# Reshaping a nanobody interface with DNA gyrase subunit A

The starting design is a nanobody that lays its binding loops (CDRs) and part of its framework against a mostly helical stretch of Tsukamurella DNA gyrase subunit A.

Target sequence: MTGRDPWITLEQQRARRDILVAIAEAMDHHRDVLEIMFAADDIDGAVAELQARYGWTAHQAAAVTDLQWRRLPRVERERITTALGDLTAEIARVEAEQHNLREL

Starting nanobody: QVQLQESGGGLVQAGGSLRLSCKASGISFDYTFMTWYRQAPGKERELVALIFSGRVTETVDSVKGRFTISRDNVQNTVYLEMNNLKPEDTAVYYCNALDLFTNRNYWGQGTQVTVSS

In silico complex, binder last:
């Protein structure tokens, strides 16, 4: 066995990926995201506008509003895109393993 | 070295309440999925609740409305408030930390919850 933790389901990994996708997208549009935050009366209004503008789920928009300033410098942003790439590859590997087991 | 310590388990009557704690050391909760799992005798470990940041939470249907997950980033502690406990909630409860960026995960040793009658 690969040492993969059997308790972490593929669905949990996909949910994690979805969060990282929204965070990466928010960083690509950081000025617009900040404008939305400053224009909102409260956090619920910011979440609603982010959902409307970017098509994010409520969970994705909430994760974007919780993004820390310390994550904005270039090196920190690159860690996010690296993590997204690594997770995407891991999901693909697990999906291929599950498909092969079903084909037996 | 990362360590997770669960506490707050014990024996309680059906309908009672418990609050579990998971204190983390050697890891920051910044972009870490914190998850409570449980394992009843003879069953597979199952997800109970998770939290990412202060706003992204989920609970499984069987405990929705009864269990609440929360965290304190200053104390590096995650909580599971369990209300209206039922005998089927009897299990060892485990804390898990999954680092969003490194895909590393860590487990605590578990804390026993026993709901009688």
């Amino acid at each position: 066995m690969t040492g993969r933790d059997p308790w972490i389901t593929l669905e949990q990994q996909r949910a994690r990926r979805d969060i990282l996708v929204a965070i990466a997208e928010a960083m690509d549009h950081h000025r617009d995201v900040l404008e939305i935050m400053f224009a909102a009366d409260d956090i619920d209004g910011a979440v609603a506008e982010l959902q409307a503008r970017y098509g994010w789920t409520a969970h994705q928009a909430a994760a974007v509003t919780d993004l820390q300033w310390r994550r904005l410098p270039r090196v920190e942003r690159e860690r996010i895109t690296t993590a997204l790439g690594d997770l995407t590859a891991e999901i693909a590997r697990v999906e291929a393993e599950q498909h092969n087991l079903r084909e037996l | 070295q990362v360590q997770l310590q669960e506490s707050g388990g014990g024996l309680v009557q059906a309908g009672g309440s418990l609050r579990l704690s998971c204190k983390a050391s050697g890891i920051s909760f910044d972009y870490t999925f914190m998850t409570w799992y449980r394992q009843a005798p003879g069953k597979e470990r199952e997800l109970v609740a998770l939290i990412f940041s202060g706003r992204v939470t989920e609970t499984v249907d069987s405990v929705k409305g009864r269990f609440t997950i929360s965290r304190d980033n200053v104390q590096n502690t995650v909580y599971l408030e369990m209300n209206n406990l039922k005998p089927e909630d009897t299990a060892v409860y485990y804390c898990n930390a999954l680092d969003l960026f490194t895909n590393r995960n860590y487990w605590g040793q578990g804390t026993q919850v026993t709901v009688s009658s």

Numbering runs sequentially along each chain, with no antibody scheme. The binder's CDR1 reaches target Gln68 and Arg70, CDR2 lies by target His59 and Asp66, and CDR3 covers target Arg16, Leu20 and Ile80. The framework meets target Trp7 and Gln12.

All structures and binding effects here are computed, not measured. Each variant is built on and compared with the working design, the best so far.

## Asp30Tyr and Phe101Ile

Binder Asp30 hydrogen-bonds to target Gln68 and forms a salt bridge with Arg70, while binder Phe101 rests on target Leu20, Arg71 and Ile80. The swaps are predicted to be tolerated, but bring no gain and are not kept. Tyr30 leans on target Gln68, and Ile101 retains only Ile80. New contacts from binder Tyr31 to target Ala63 and Asp66 may offset the losses.

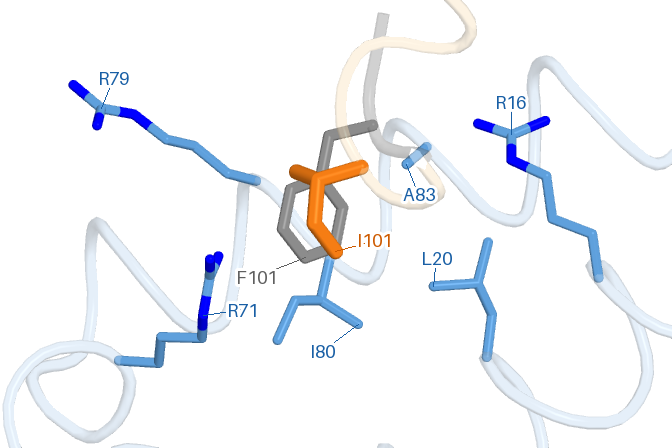
Phe101Ile, with the old side chain gray, the new one orange and target residues including Leu20, Arg71 and Ile80 blue. The close-ups each come from a single predicted structure, whose polar contacts are dashed; the text goes by what most predictions agree on, which may be fewer bonds.

## Glu58Lys and Phe101Asn

Binder Glu58 lies against target His59, and Phe101 against target Leu20, Arg71 and Ile80. Predicted affinity increases, and this becomes the working design. Lys58 grazes target Ala15, and Asn101 hydrogen-bonds to target Arg71. The pose shifts, bringing binder Tyr31 onto target Ile80 and binder Phe33 onto target Leu20. That reseating may matter more than either new side chain's contacts.

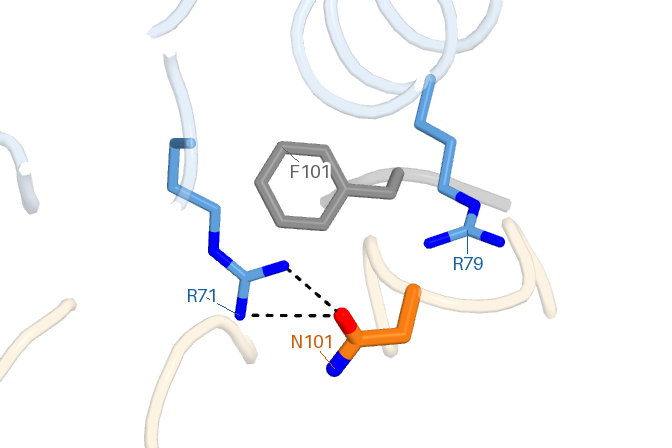
Phe101Asn near target Arg71 and Arg79, with the old binder laid onto the new pose.

## Asp30Gln and Arg55Gln

Binder Asp30 now only brushes target Gln68 and Arg71, while Arg55 hydrogen-bonds to target Thr65 and pairs with Asp66. The variant underperforms in silico. Gln30 gains a hydrogen bond to target Arg70, and Gln55 touches target Ala62 and Asp66. A neutral amide cannot replace arginine's salt bridge, which probably contributes to the loss.

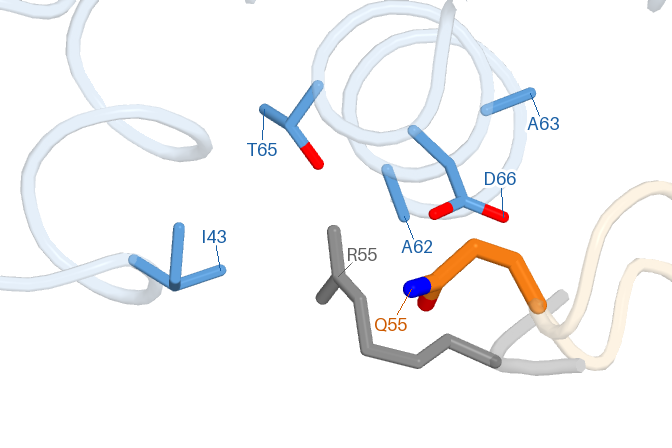
Arg55Gln beside target Ala62, Thr65 and Asp66.

## Leu98Phe and Asn101Arg

In CDR3, Leu98 rests on target Arg16 and Asn101 hydrogen-bonds to target Arg71. The predicted effect is negative. Phe98 finds no new partner, and Arg101 gives up the hydrogen bond while approaching target Arg79. Repulsion between these positive charges is a plausible cause.

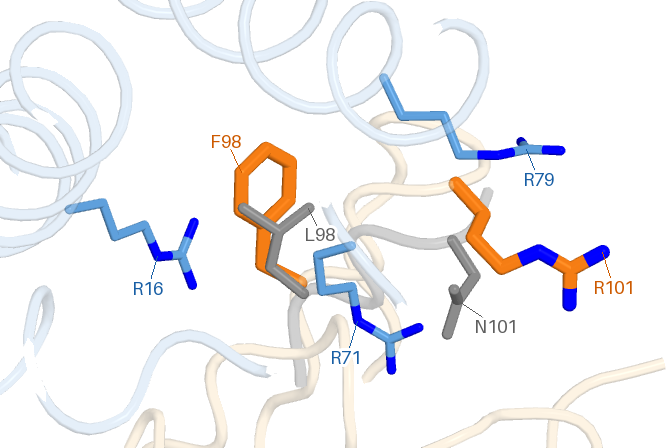
Asn101Arg and Leu98Phe with target Arg16, Arg71 and Arg79.

## Tyr31Glu, Leu50Gln and Ser53Gly

Binder Tyr31 contacts target Arg71 and Ile80, Leu50 skims target Ala15 and Arg16, and Ser53 hydrogen-bonds to target Asp66. Together the swaps are predicted to be damaging. Glu31 forms a salt bridge with target Arg70 but leaves Ile80, Gln50 remains peripheral, and Gly53 has no lasting contact. The new charge pair apparently cannot repay the lost ring and hydrogen bond.

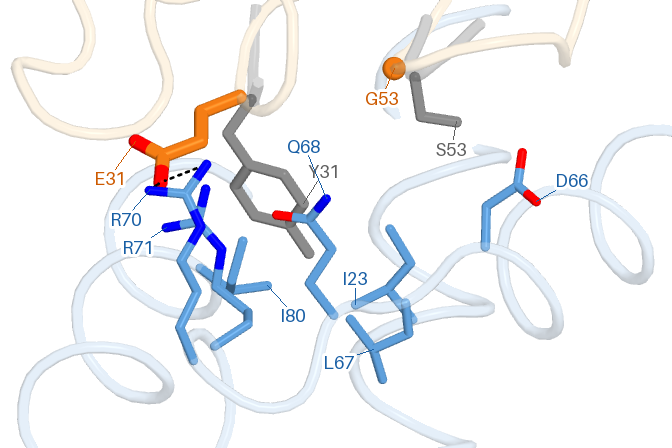
Tyr31Glu and Ser53Gly near target Asp66, Arg70, Arg71 and Ile80.

## Leu50Met and Leu98Trp

Both binder leucines have limited reach: Leu50 just meets target Ala15 and Arg16, and Leu98 lies on Arg16. This variant outperforms the working design in silico and replaces it. Met50 settles against target Gln12 and Ala15, while Trp98 spans target Arg16, Leu20, Ala83 and Leu87. Both probably bury more surface, although their shares cannot be separated.

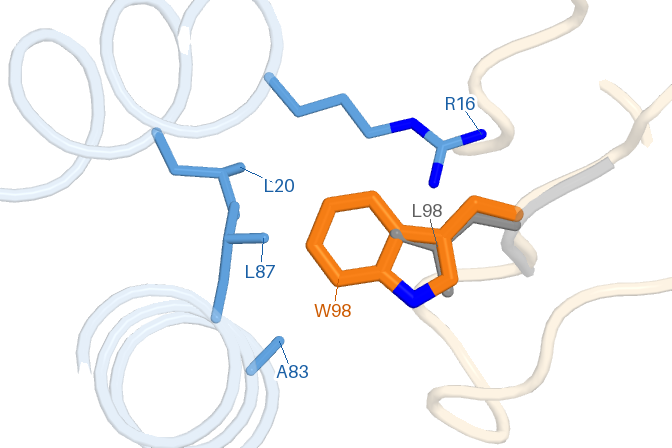
Leu98Trp among target Arg16, Leu20, Ala83 and Leu87.

## Phe33Trp and Asn105Asp

Binder Phe33 covers target Arg16, Ile19 and Leu20, while Asn105 touches target Ile8 and hydrogen-bonds to Arg16. Predicted affinity decreases. Asp105 gains a salt bridge to target Arg16, but Trp33 misses target Leu20 and binder Thr35 loses its hold on target Gln12. Those losses, or the cost of stripping water from aspartate, may outweigh the bridge.

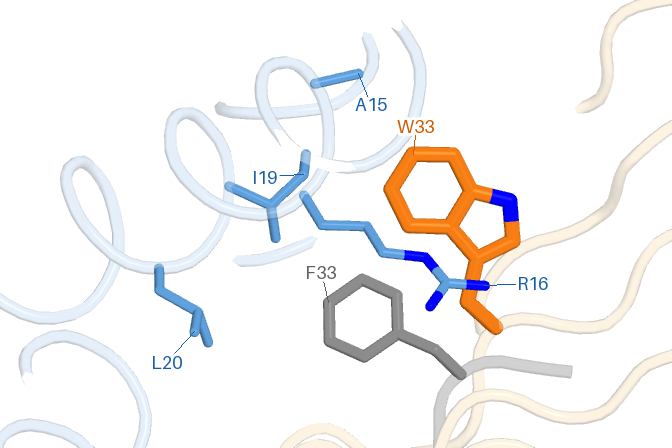
Phe33Trp beside target Ala15, Arg16, Ile19 and Leu20.

## Phe33Trp, Leu100Val and Asn101Phe

Binder Phe33 sits on target Arg16, Ile19 and Leu20, and Leu100 also meets Leu20. Binder Asn101 hydrogen-bonds to target Arg71 and, through its backbone, Arg79. The combination is predicted to be advantageous, and all three swaps carry forward.

Phe101 nestles among target Met27, Leu67, Arg71, Glu76 and Ile80. Trp33 covers target Ala15, Arg16 and Ile19, Val100 makes only glancing contacts, and binder Asp30 gains hydrogen bonds to target Gln68. Filling a largely nonpolar patch likely helps. Yet an earlier gain accompanied the removal of Phe101, so its value may depend on its neighbors.

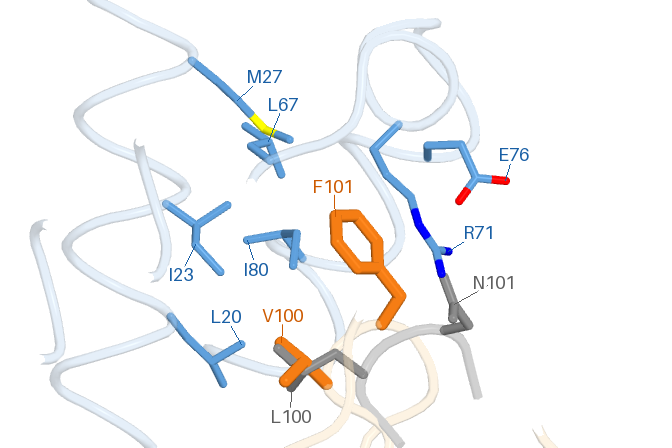
Asn101Phe and Leu100Val near target Leu20, Met27, Leu67 and Ile80, with the old binder laid onto the new pose.

## Asp30Tyr and Val56Met

Binder Asp30 now hydrogen-bonds to target Gln68 and pairs with Arg70, while Val56 contacts target His59 and Ala62. These swaps are predicted to be harmful. Met56 extends to target Ala58, but Tyr30 only grazes target Gln68. Asp30Tyr appeared in a tolerated pair earlier, so aspartate may matter more in this pose, or methionine may share the blame.

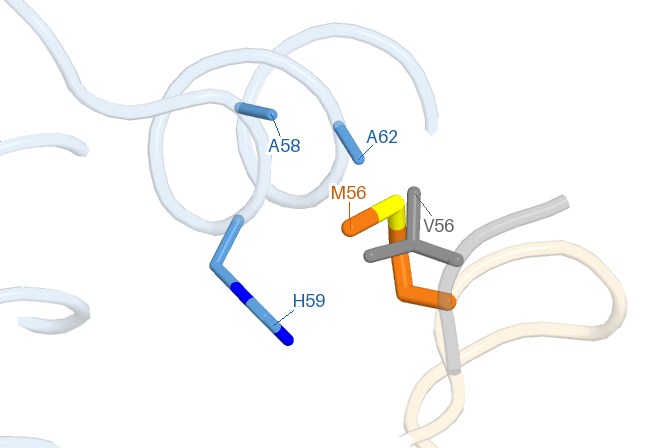
Val56Met alongside target Ala58, His59 and Ala62.

## Ser28Glu and Thr32Val

Neither Ser28 nor Thr32 of the binder touches the target consistently. Predicted affinity is essentially unchanged, and the working design stays. Val32 still has no steady partner, whereas Glu28 forms salt bridges with target Arg70 and Arg71. Charge pairs at an interface's edge compete with water, which could explain the lack of benefit.

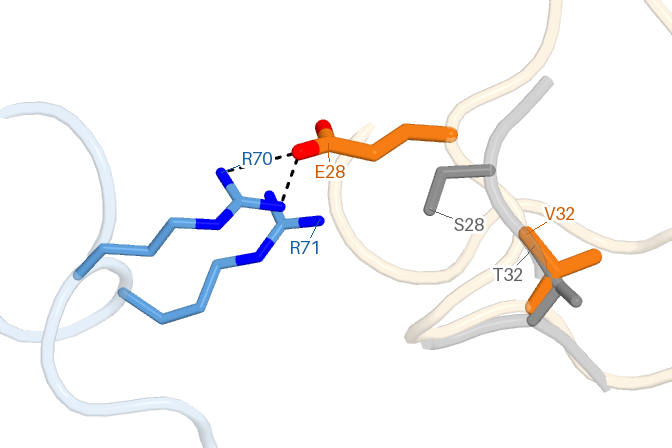
Ser28Glu and Thr32Val with target Arg70 and Arg71.

## Tyr31Trp and Asn96Pro

Binder Tyr31 fits against target Ile23, Asp66, Leu67 and Gln68 and hydrogen-bonds to the Ala63 backbone. Binder Asn96 hydrogen-bonds to target Arg16. Predicted affinity decreases sharply. Trp31 keeps only target Ile23 and Leu67, and Pro96 has no stable contact. Both hydrogen bonds are gone, and proline may also distort the base of CDR3.

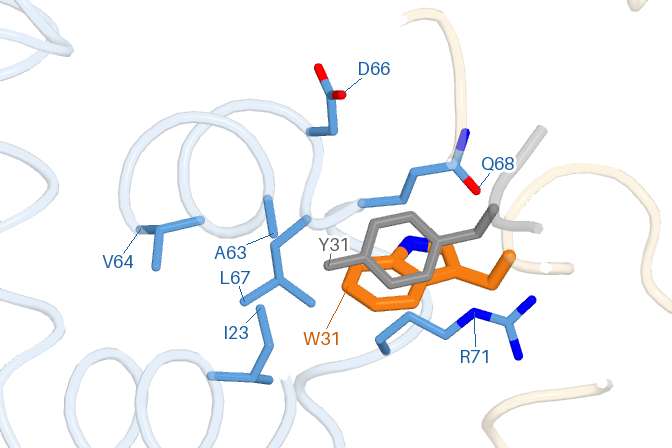
Tyr31Trp among target Ile23, Ala63, Asp66, Leu67 and Gln68.

## Asp30Asn and Asn105Ser

Binder Asp30 engages target Gln68 and Arg70, while Asn105 meets target Ile8 and Arg16. In silico, this variant underperforms. Ser105 preserves the hydrogen bond to target Arg16 but loses Ile8, and Asn30 holds no steady contact. Since asparagine resembles aspartate in shape, the missing charge is a likely factor.

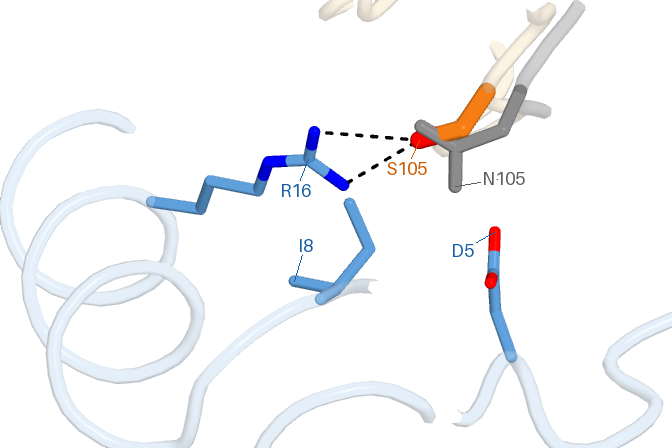
Asn105Ser near target Asp5, Ile8 and Arg16.

## Asp30Gln, Thr35Leu and Lys58Gln

Binder Asp30 bonds with target Gln68 and Arg70, whereas Thr35 and Lys58 merely brush target Gln12 and His59, respectively. The predicted effect of the trio is negative. Gln58 rests on target His59 and Leu35 skims target Arg16, but Gln30 disengages. Losing aspartate's polar network again seems the simplest explanation.

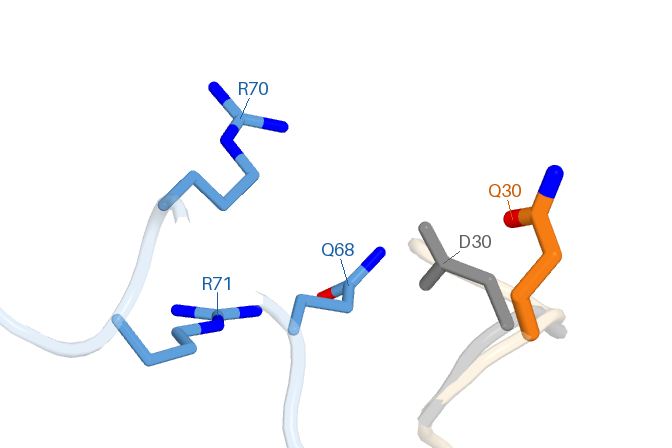
Asp30Gln beside target Gln68, Arg70 and Arg71.

## Trp33Phe and Phe52Ile

Binder Trp33 lies across target Ala15, Arg16 and Ile19, and Phe52 across target Ala62 and Ala63. The pair is predicted to be harmless, though it is not adopted. Phe33 touches target Ile19 and Ala63, perhaps compensating for Ile52, which makes only light contact. Neither Trp33 nor a ring at binder position 52 appears essential.

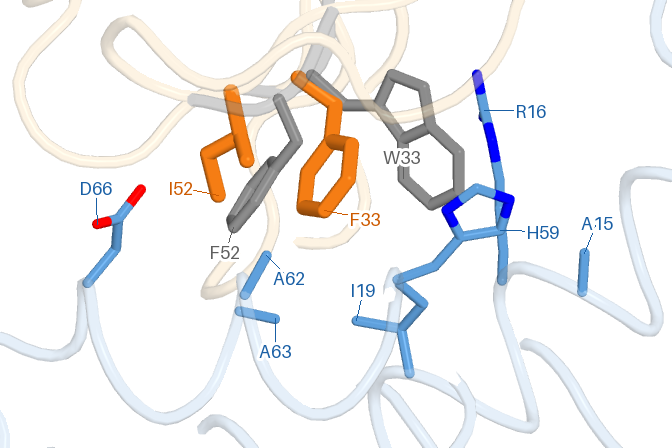
Trp33Phe and Phe52Ile near target Arg16, Ile19, Ala62 and Ala63.

## Tyr31Thr and Phe52Gln

Binder Tyr31 sits by target Ile23 and Leu67 and bonds to the Ala63 backbone, while Phe52 covers target Ala62 and Ala63. The swaps are predicted to be severely damaging. Gln52 hydrogen-bonds to target His59, but Thr31 scarcely reaches target Gln68, and neighboring binder residues lose contacts too. Smaller polar side chains probably leave the nonpolar surface poorly covered.

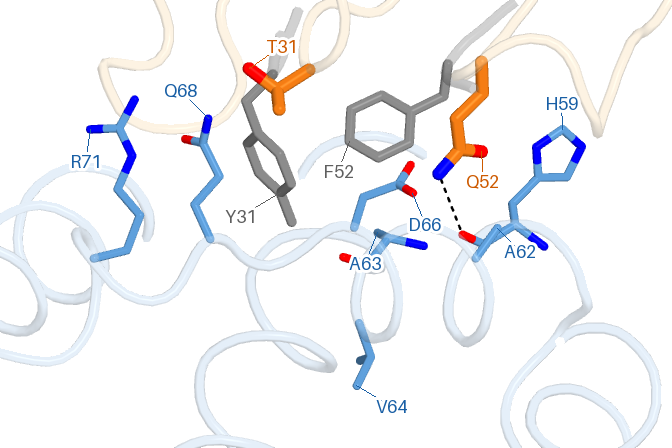
Tyr31Thr and Phe52Gln with target His59, Ala62, Ala63 and Gln68.

## Thr57Asn and Val100Tyr

Binder Thr57 lightly touches target His59, as Val100 does target Leu20, Ile23, Ile80 and Ala83. The predicted effect is strongly negative. Asn57 sits closer against His59, and Tyr100 presses on target Leu20, Ile23 and Ile80. However, binder Tyr31 loses target Ile23 and its bond to Ala63, suggesting that the new ring crowds it out.

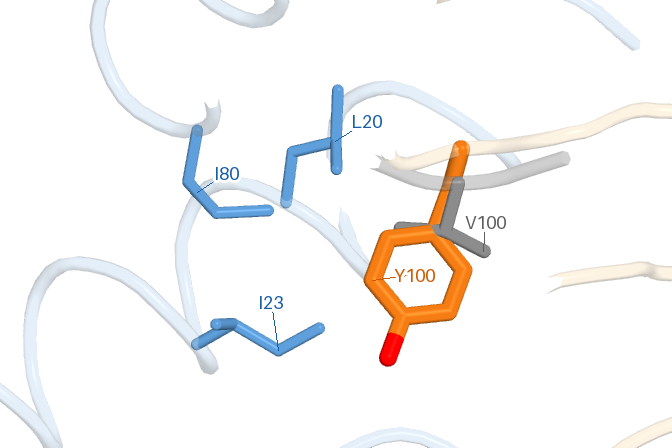
Val100Tyr among target Leu20, Ile23 and Ile80.

## Phe52Met, Arg55Ser and Trp98Tyr

Binder Phe52 contacts target Ala62 and Ala63, Arg55 bonds with target Thr65 and Asp66, and Trp98 covers target Arg16, Ile19 and Leu20. The variant underperforms in silico by a wide margin. Its placement is too uncertain for contacts to explain the result, though weakening several anchors at once is a possible cause.

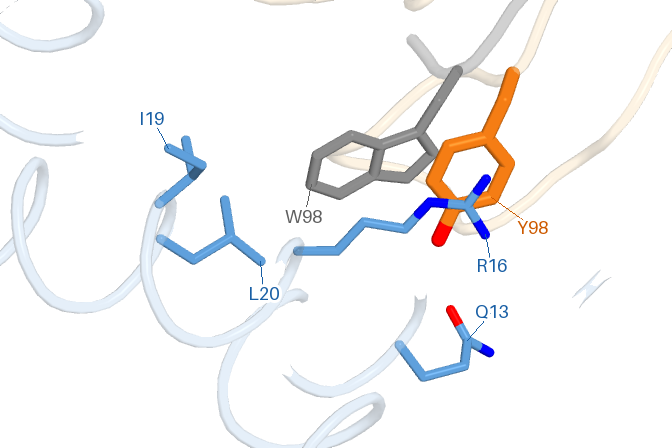
Trp98Tyr with target Gln13, Arg16, Ile19 and Leu20.

## The resulting design

The best design comes from the Phe33Trp, Leu100Val and Asn101Phe variant. It differs from the start by Phe33Trp, Leu50Met, Glu58Lys, Leu98Trp and Leu100Val, with Phe101 restored. It far outperforms the starting nanobody in silico, and its interface is predicted with confidence.

Final nanobody: QVQLQESGGGLVQAGGSLRLSCKASGISFDYTWMTWYRQAPGKERELVAMIFSGRVTKTVDSVKGRFTISRDNVQNTVYLEMNNLKPEDTAVYYCNAWDVFTNRNYWGQGTQVTVSS

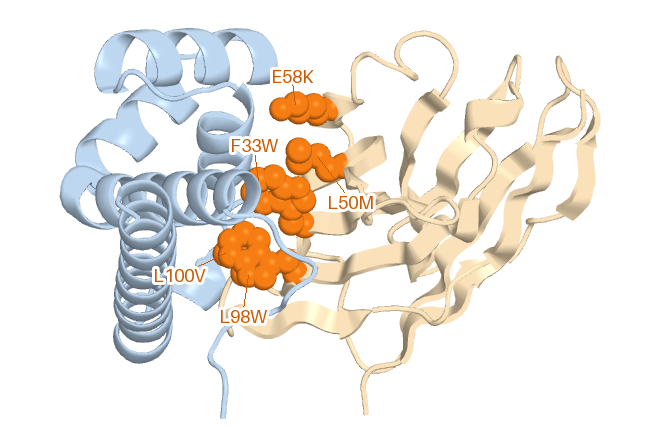
The final complex, with the target pale blue, the binder pale orange and side chains that differ from the start as orange spheres.

## What this target wants from a binder

Because the swaps come in groups, individual preferences are inferences. The predictions favor aromatic side chains on the target's helices: binder Tyr31 by target Ile23 and Leu67, bonded to the Ala63 backbone; binder Trp98 over target Arg16, Ile19 and Leu20; and, in the final pose, binder Phe101 by target Met27 and Ile80. Binder positions 33 and 52 appear to suit nonpolar side chains, with some freedom in size.

Around this core, the predictions favor acidic binder Asp30 facing target Gln68 and Arg70, basic binder Arg55 facing target Asp66, and neutral binder Asn96 and Asn105 bonded to target Arg16. The framework continues to cover target Trp7 and Gln12.

They disfavor replacing binder Tyr31, placing a bulky ring at binder position 100, putting positive charge near target Arg79, or removing the charges at binder positions 30 and 55. New contacts that come at the expense of these anchors tend to accompany lower predicted affinity.